# Redesigning a nanobody against the Turnera subulata S-protein homolog

Target, the S-protein homolog from Turnera subulata: MTAAQVAQPEDANPNFLILAPMKVYVENGLENNSEFTIHCKSADDDLGVHVIKGGEKYEWRFRVNFLGTTLYFCGVSTKHGSGVYDLYDAPRDLTGMNGVVGWRYGPDY

Starting nanobody, numbered sequentially along the chain: EVQLVESGGGLVQPGGSLRLSCAASGFISSNALLSWVRQAPGKGLEWVSYIIVGSGRTNYADSVKGRFTISRDNSKNTLYLQMNSLRAEDTASYYCARMDFFDPNGDVWGQGTLVTVSS

This is the structural model for those sequences.
């Protein structure tokens, strides 16, 4: 019941390595209700292609892998061009306390 | 069509160095990501390092930071992984991969090259 809550670091088990669920989101901040297309992948997962309308966001949830090395790479494409971004990188992002990593694509007013 | 061929693996003592090469044939767009991924015997895949072709941005797994360096020679269409200060835990098959997030033919992987670090 509560053994996982009192576990010491050396008592590492699946619950010790299963951190709070992580969420990543990407807001569409493009002007004029422009869309972007996003395709995110990790070593083991392909999240598929999604079209995100202006003012909306794309999000997904996961738990970091056992080694703390989870990475998500995303291709983002618009009518004006495309790019590739590492939108989750566990060494960089796992230190967040709320389990949420947010991105915004487009100009910041 | 893109094809990838790795080379440079072998047996090396702890503390030693190796340089892996990944020769690419075919066009690699600025929308691609090139990476080194390794698989230790009986284990899953682990991303080691990557370079985003368009931006040139690189990153490394914490386990290899400071010891491994990824680089690319665009004139030779070749990706490199310089591995220094090798450890027994670096023993793995190392794969070069190209991920292109909008290529309907999917991702491209090499056949792998074995690195053995023997103490």
């Amino acid at each position: 019941m509560t053994a996982a809550q009192v576990a010491q670091p050396e008592d590492a088990n699946p619950n010790f390595l299963i951190l709070a669920p992580m969420k990543v989101y990407v807001e569409n901040g493009l002007e004029n209700n422009s869309e972007f297309t996003i395709h995110c992948k990790s070593a083991d997962d392909d999240l598929g292609v999604h079209v995100i309308k202006g003012g909306e966001k794309y999000e997904w949830r996961f738990r970091v892998n056992f080694l703390g090395t989870t990475l998500y790479f995303c291709g983002v494409s618009t009518k004006h061009g495309s790019g590739v971004y590492d939108l989750y990188d566990a060494p960089r992002d796992l230190t967040g306390m709320n389990g949420v990593v947010g991105w915004r694509y487009g100009p910041d007013y | 069509e893109v094809q990838l061929v790795e080379s440079g693996g072998g047996l090396v003592q702890p503390g030693g160095s190796l340089r892996l090469s990944c020769a690419a044939s075919g066009f690699i767009s600025s929308n691609a990501l090139l990476s080194w991924v390794r698989q230790a015997p009986g284990k899953g895949l682990e991303w080691v390092s990557y370079i985003i072709v368009g931006s040139g941005r690189t990153n490394y797994a914490d386990s290899v930071k400071g010891r491994f360096t990824i680089s690319r020679d665009n004139s030779k269409n070749t990706l490199y992984l310089q591995m220094n200060s090798l450890r027994a835990e670096d023993t793995a098959s190392y794969y070069c991969a190209r991920m292109d997030f909008f290529d309907p033919n999917g991702d491209v992987w090499g056949q792998g090259t074995l690195v053995t670090v023997s103490s």

All structures and outcomes below are computed predictions, and none was measured in the laboratory.

## Aspartate in place of Phe101

Phe101, in the binder's CDR3 loop, lay against target His39, Lys41, Phe73, Cys74, Gly75 and Val84, with a backbone hydrogen bond to His39. Aspartate here was predicted to diminish binding, so the starting design remained the template. The mutant could not be placed reliably, probably because a short, charged side chain cannot cover this largely nonpolar patch.

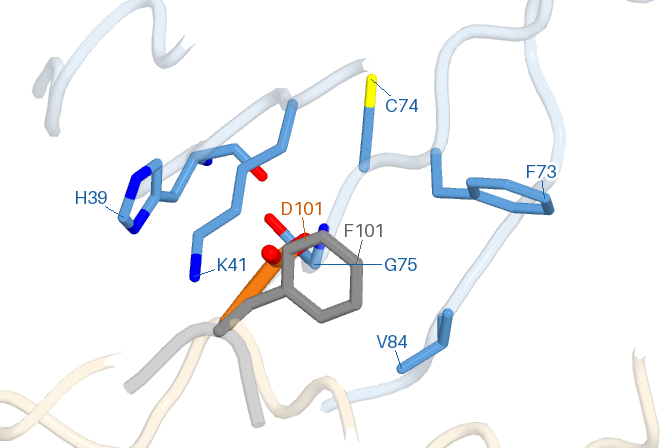
Aspartate (orange) in place of Phe101 (gray), overlaid on the template's pose, with target His39, Lys41, Phe73, Cys74, Gly75 and Val84 in blue. Each close-up shows one of several predicted models, with close polar atoms joined by dashes; some don't hold up in repeat predictions, and the text doesn't count them.

## Isoleucine in place of Thr58

Thr58, in the binder's CDR2, had no lasting contact with the target. Isoleucine was expected to enhance affinity, and this mutant became the template. The new residue made no persistent contact either, so the contacts left the gain unexplained.

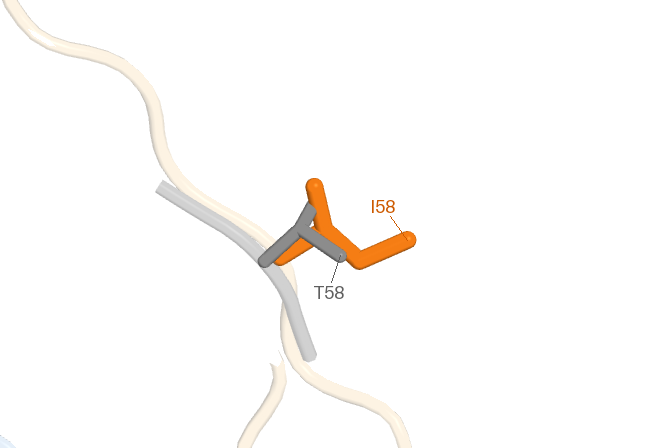
Isoleucine in place of Thr58, with no target residue near enough to show.

## Threonine in place of Ile52

The binder's Ile52, in CDR2, rested on target Val84 and Tyr85. Threonine was computed to be strongly unfavorable and was dropped. No dependable binding arrangement emerged. Threonine retains isoleucine's branching but is smaller and polar, which likely suited this hydrophobic contact poorly.

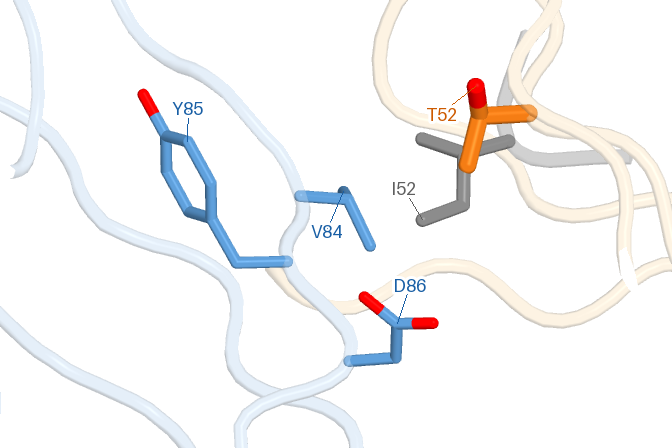
Threonine in place of Ile52, overlaid on the template's pose, with target Val84, Tyr85 and Asp86.

## Tyrosine in place of Phe101

This replacement added a hydroxyl to the CDR3 ring that covered the target patch around His39, Phe73 and Val84. It was predicted to impair binding severely, and the template kept phenylalanine. The mutant's position on the target was uncertain. Perhaps the site offered neither room nor a hydrogen-bond partner for the hydroxyl.

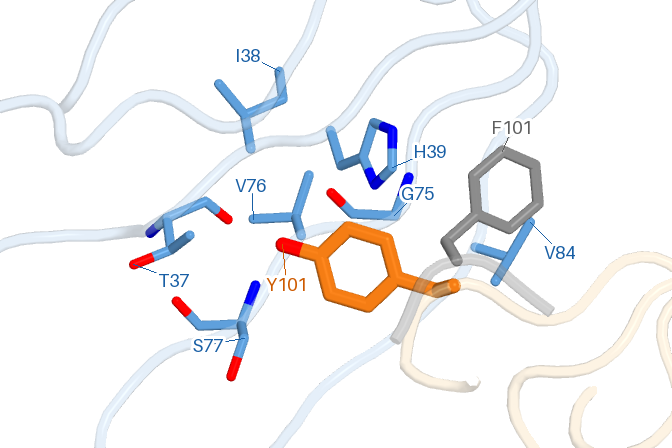
Tyrosine in place of Phe101, overlaid on the template's pose, with target residues including Thr37, His39, Gly75 and Val84.

## Serine in place of Asp107

Asp107, in the binder's CDR3, formed a salt bridge with target Lys41. Serine was expected to reduce affinity sharply and was not kept. The complex could no longer be modelled with confidence. A neutral serine cannot balance lysine's positive charge, which suggested that the ion pair mattered.

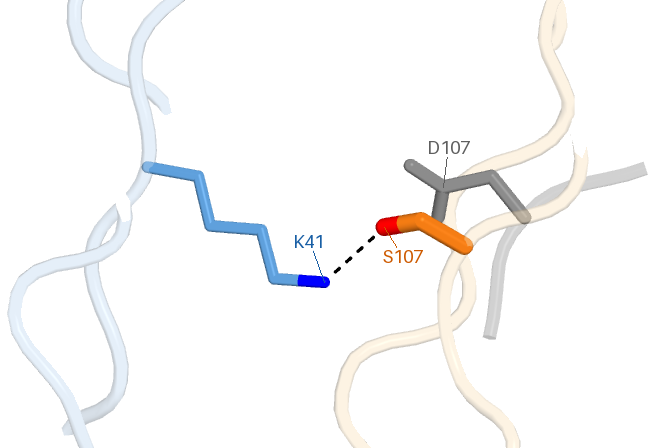
Serine in place of Asp107, with target Lys41.

## Leucine in place of Phe102

The binder's Phe102, in CDR3, lay along target strand residues Gly75, Val76 and Ser77 and reached Ser82. Leucine was predicted to diminish binding greatly, leaving the template unchanged. No reliable placement was found. Hydrophobicity alone seemed insufficient, as a flat ring may cover these small residues better than a branched chain.

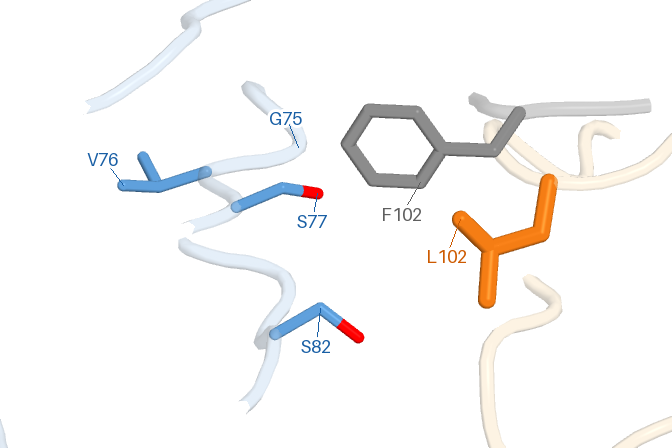
Leucine in place of Phe102, with target Gly75, Val76, Ser77 and Ser82.

## Threonine in place of Arg57

Arg57, in the binder's CDR2, leaned on target Asp86 and formed a salt bridge with it, but also sat near the target's positive Arg92. Threonine left predicted binding essentially unchanged, and arginine stayed. The threonine made no stable contact, so losing an attraction and a repulsion together may have roughly cancelled out.

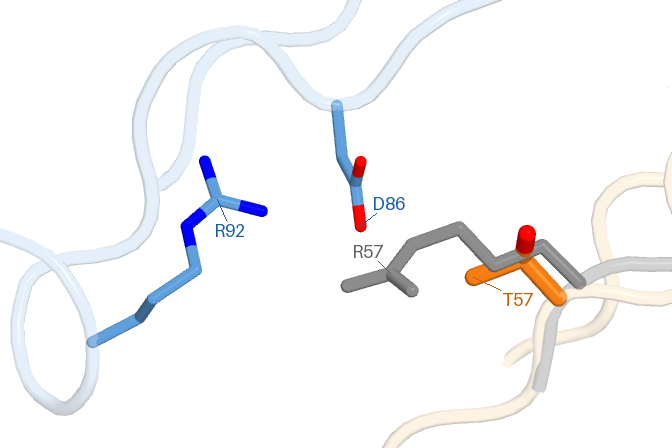
Threonine in place of Arg57, with target Asp86 and Arg92.

## Histidine in place of Ser30 and valine in place of Leu33

In the binder's CDR1, Ser30 had no regular target partner, while Leu33 touched target Phe73. The paired replacements were computed to be favorable, and both entered the template. His30 still lacked a partner, Val33 kept the Phe73 contact, and binder Ile52 now reached that ring too. The smaller valine may have made room, although neither replacement could be credited alone.

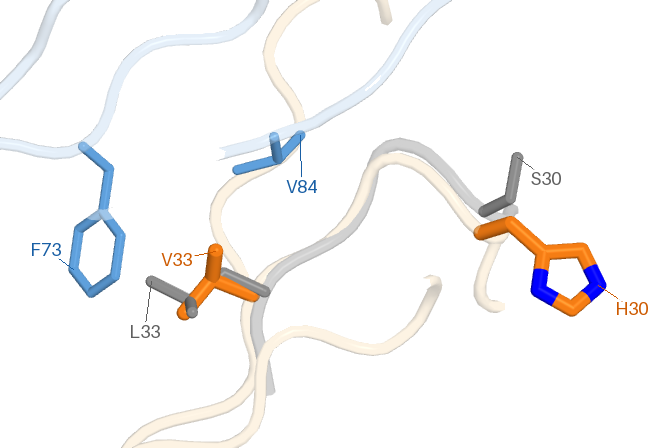
Histidine in place of Ser30 and valine in place of Leu33, with target Phe73 and Val84.

## Isoleucine in place of Phe101

In the updated template, binder Phe101 contacted target His39, Lys41, Phe73, Gly75 and Val84. Isoleucine was expected to reduce affinity greatly and was discarded. The mutant had no well-defined binding mode. Since isoleucine is also hydrophobic, the site apparently depended on phenylalanine's shape as well.

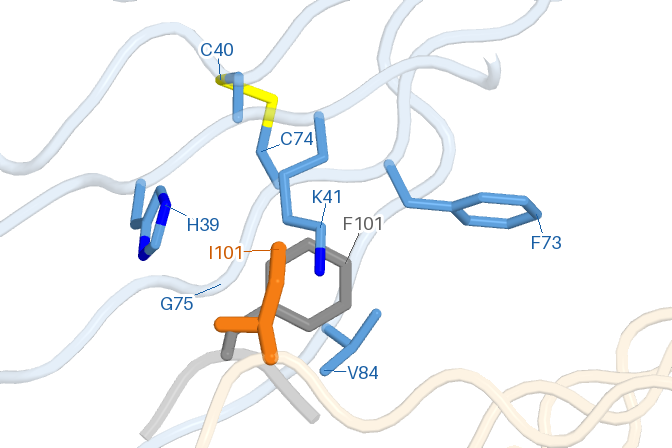
Isoleucine in place of Phe101, with target residues including His39, Lys41, Phe73 and Val84.

## Phenylalanine in place of Asn31

Asn31, in the binder's CDR1, hydrogen-bonded to target Ser82. Phenylalanine was predicted to impair binding, so asparagine remained. The ring rested against Ser82 without the bond, and a bulky aromatic group may have fitted poorly beside this small polar residue.

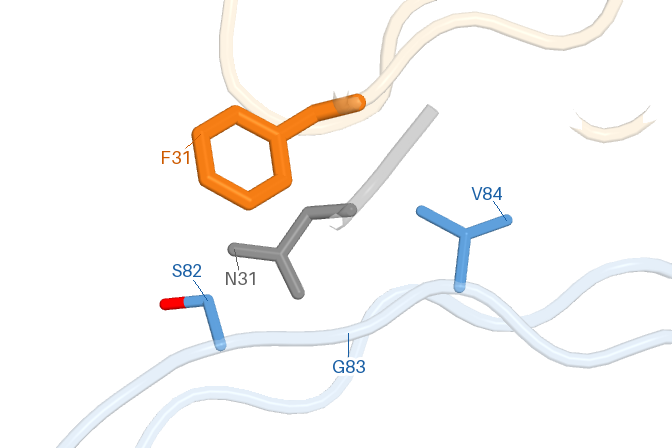
Phenylalanine in place of Asn31, with target Ser82, Gly83 and Val84.

## Glycine in place of Phe101

Glycine removed the CDR3 side chain that spanned target His39, Lys41, Phe73, Gly75 and Val84. The replacement was computed to be highly unfavorable and was not adopted. No trustworthy complex resulted. Losing the ring presumably emptied the contact patch and may also have loosened the loop.

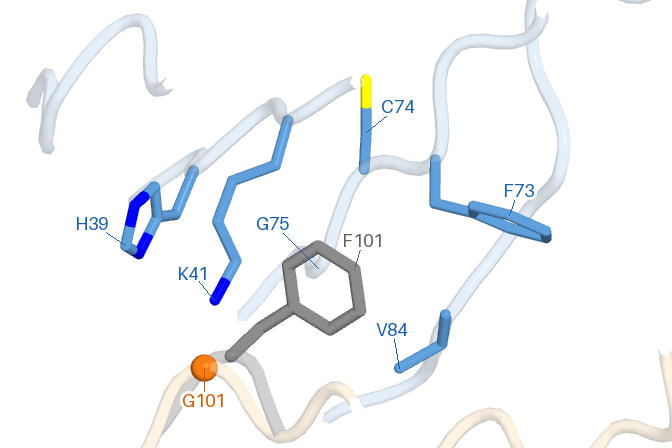
Glycine in place of Phe101, overlaid on the template's pose, with target residues including His39, Lys41, Phe73 and Val84.

## Arginine in place of Tyr50

The binder's Tyr50, in CDR2, nestled against target Leu71, Phe73 and Asp86 and hydrogen-bonded to Asp86. Arginine was predicted to diminish binding sharply, and the template stood. The mutant's placement was unreliable. Although arginine can pair with aspartate, it probably could not reproduce the ring's fit against the two nonpolar residues.

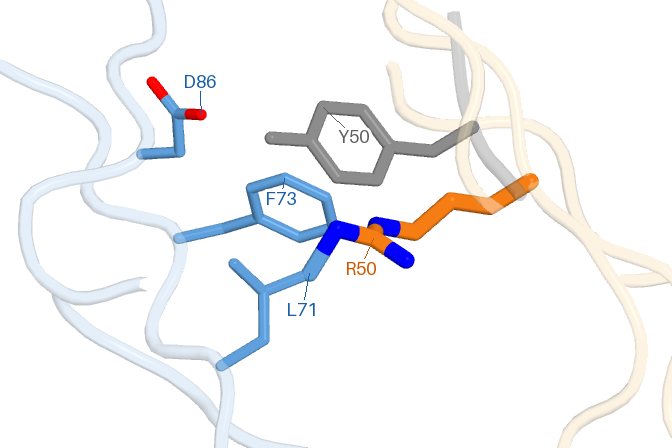
Arginine in place of Tyr50, with target Leu71, Phe73 and Asp86.

## Leucine in place of Asn31

Leucine offered a nonpolar side chain of similar size to binder Asn31, the hydrogen-bond partner of target Ser82. Expected affinity stayed about level, and the template kept asparagine. Leu31 touched target Ser82 and Gly83, while binder Asp100 gained a backbone hydrogen bond to target Lys41. These contacts may have offset the lost bond in a way the larger phenylalanine had not.

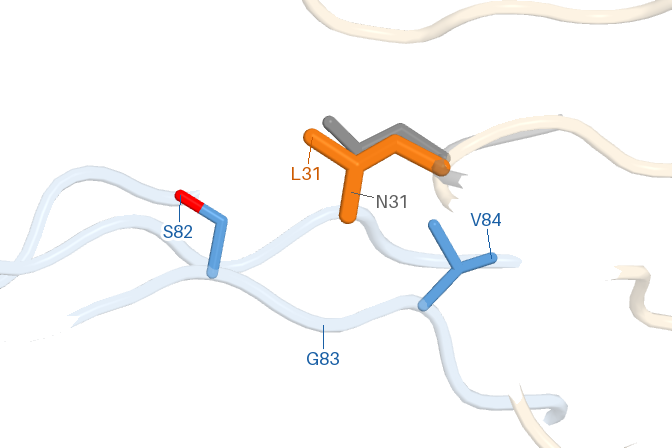
Leucine in place of Asn31, with target Ser82, Gly83 and Val84.

## Serine in place of Ala32

Ala32, in the binder's CDR1, did not consistently touch the target. Serine was predicted to boost binding and was carried forward. It only grazed target Val84, but binder His30 gained a hydrogen bond to target Ser82, and binder Asp100 a backbone one to target Lys41. Binder Asp62 and Phe102 lost contact with target Pro91 and Ser82, respectively. The benefit therefore seemed indirect, perhaps from a shift in how the loops sat.

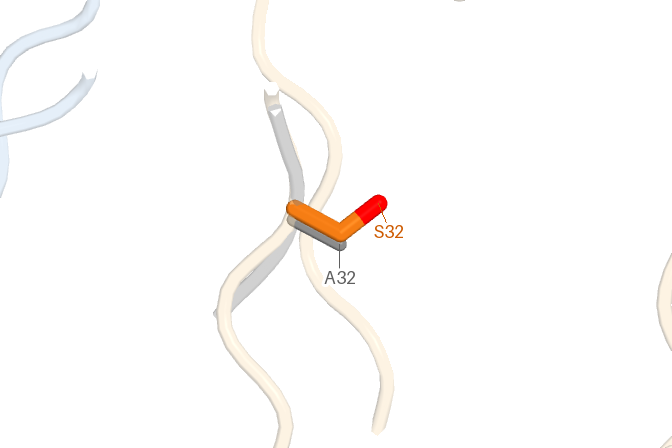
Serine in place of Ala32, with no target residue near enough to show.

## Threonine in place of Arg57, with Ser32 present

Binder Arg57 still formed its salt bridge with target Asp86, close to target Arg92. On this template threonine was computed to be unfavorable and was rejected. It just brushed Asp86, while binder Asp62 and Phe102 regained their contacts with target Pro91 and Ser82. The salt bridge may have mattered more in this arrangement, so a replacement that was neutral earlier need not stay neutral.

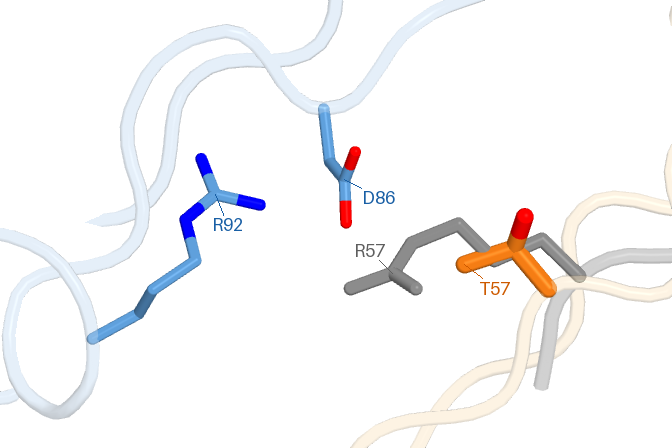
Threonine in place of Arg57, with target Asp86 and Arg92.

## Phenylalanine in place of Asn31, with Ser32 present

Binder Asn31 and His30 now both hydrogen-bonded to target Ser82. Phenylalanine at position 31 was expected to reduce affinity and was set aside. Its ring met Ser82, but both bonds disappeared. Binder Phe102 also reached Ser82, and framework Trp47 touched target Thr69 and hydrogen-bonded to its backbone, apparently without making up the loss.

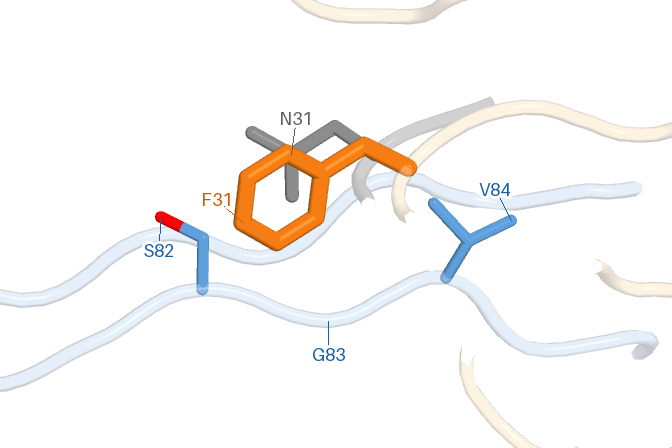
Phenylalanine in place of Asn31, with target Ser82, Gly83 and Val84.

## Serine in place of Gly54

Gly54, in the binder's CDR2, had no sustained target contact. Serine was predicted to improve binding and joined the template. It settled against target Gly83 and hydrogen-bonded to the backbone of target Val84. A small polar residue likely suited this spot because it could reach the strand's backbone without crowding it.

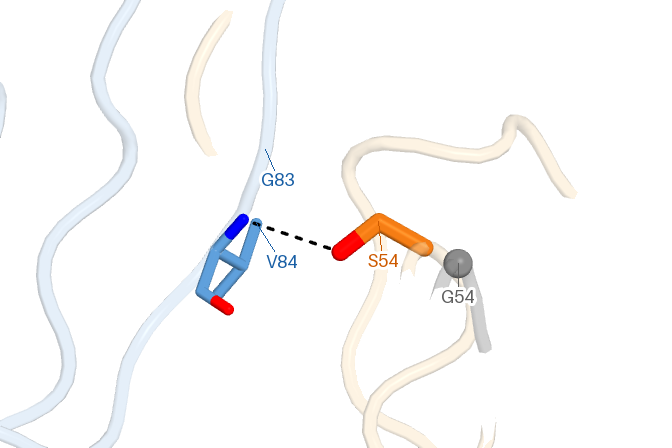
Serine in place of Gly54, with target Gly83 and Val84.

## Phenylalanine in place of Asn31 and aspartate in place of Ser32

In CDR1, Asn31 bonded to target Ser82 and Ser32 lightly touched target Val84. Together the replacements were computed to be strongly unfavorable, and neither was kept. Phe31 lay against target Ser82 and Gly83, and Asp32 had no lasting contact. Binder Phe102 gained target Ser82 and Val84, but binder Ser54 lost its bond to the Val84 backbone. An unpaired charge may have compounded the ring's cost, though aspartate was never tried alone.

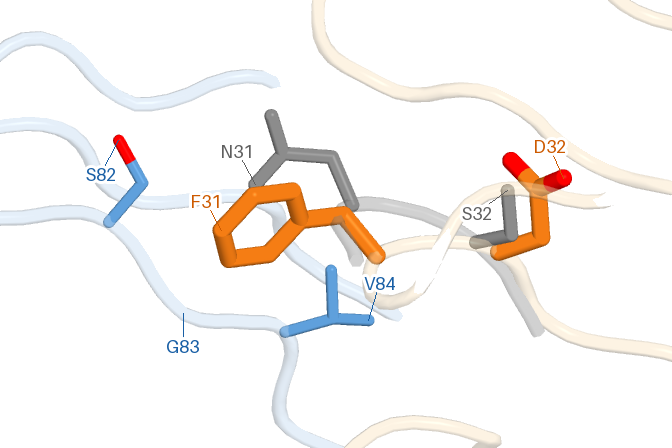
Phenylalanine in place of Asn31 and aspartate in place of Ser32, with target Ser82, Gly83 and Val84.

## Asparagine in place of Tyr50 and isoleucine in place of Phe102

Binder Tyr50 engaged target Leu71, Phe73 and Asp86, while binder Phe102 covered target Gly75 through Ser77. This mutant was predicted to impair binding severely and was dropped. Asn50 retained only Phe73, and Ile102 scarcely reached Ser77. Binder Asn59 switched its hydrogen bond from target Asp89 to Asp86, and binder Ser54 and Phe101 lost theirs. Removing both rings probably unsettled the wider interface, but their shares could not be separated.

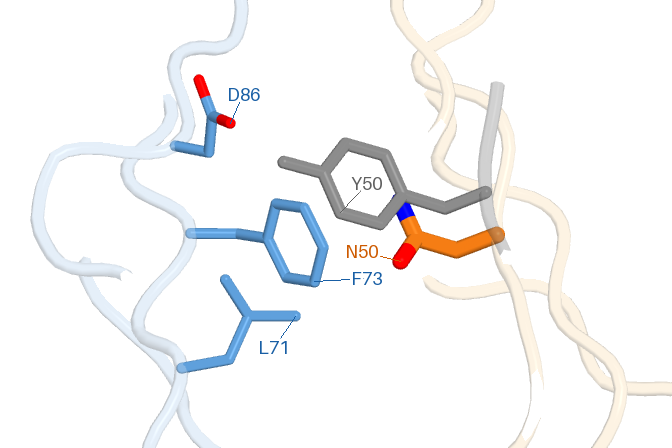
Asparagine in place of Tyr50, with target Leu71, Phe73 and Asp86.

## The final design

The best design had this sequence: EVQLVESGGGLVQPGGSLRLSCAASGFISHNSVLSWVRQAPGKGLEWVSYIIVSSGRINYADSVKGRFTISRDNSKNTLYLQMNSLRAEDTASYYCARMDFFDPNGDVWGQGTLVTVSS

It carried His30, Ser32, Val33, Ser54 and Ile58, which together were expected to enhance affinity greatly over the start, and its interface was modelled with confidence.

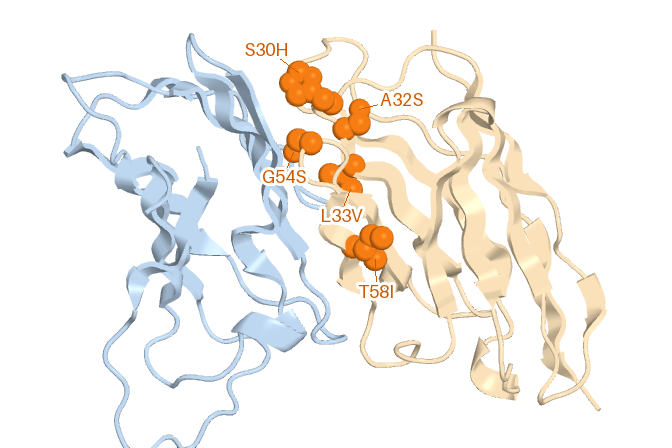
The final complex, with the target pale blue, the binder pale orange and side chains that differ from the start as orange spheres.

## What this target wants from a binder

The predictions favored aromatic cover over the target's strands: binder Phe101 across target Phe73, Gly75 and Val84, binder Phe102 along target Gly75 to Ser77, and binder Tyr50 on target Leu71 and Phe73 with a hydrogen bond to Asp86. They also favored hydrophobic Ile52 against target Val84, acidic Asp107 opposite target Lys41 and, depending on the template, Arg57 opposite target Asp86.

Predicted gains came around this core, from small polar serines at binder positions 32 and 54, from His30 and Val33 as a pair and, for unclear reasons, from Ile58. The predictions argued against every replacement tried for the core rings, even tyrosine at binder position 101, and against a smaller polar residue at 52, loss of the charge at 107 or a bulky ring at 31.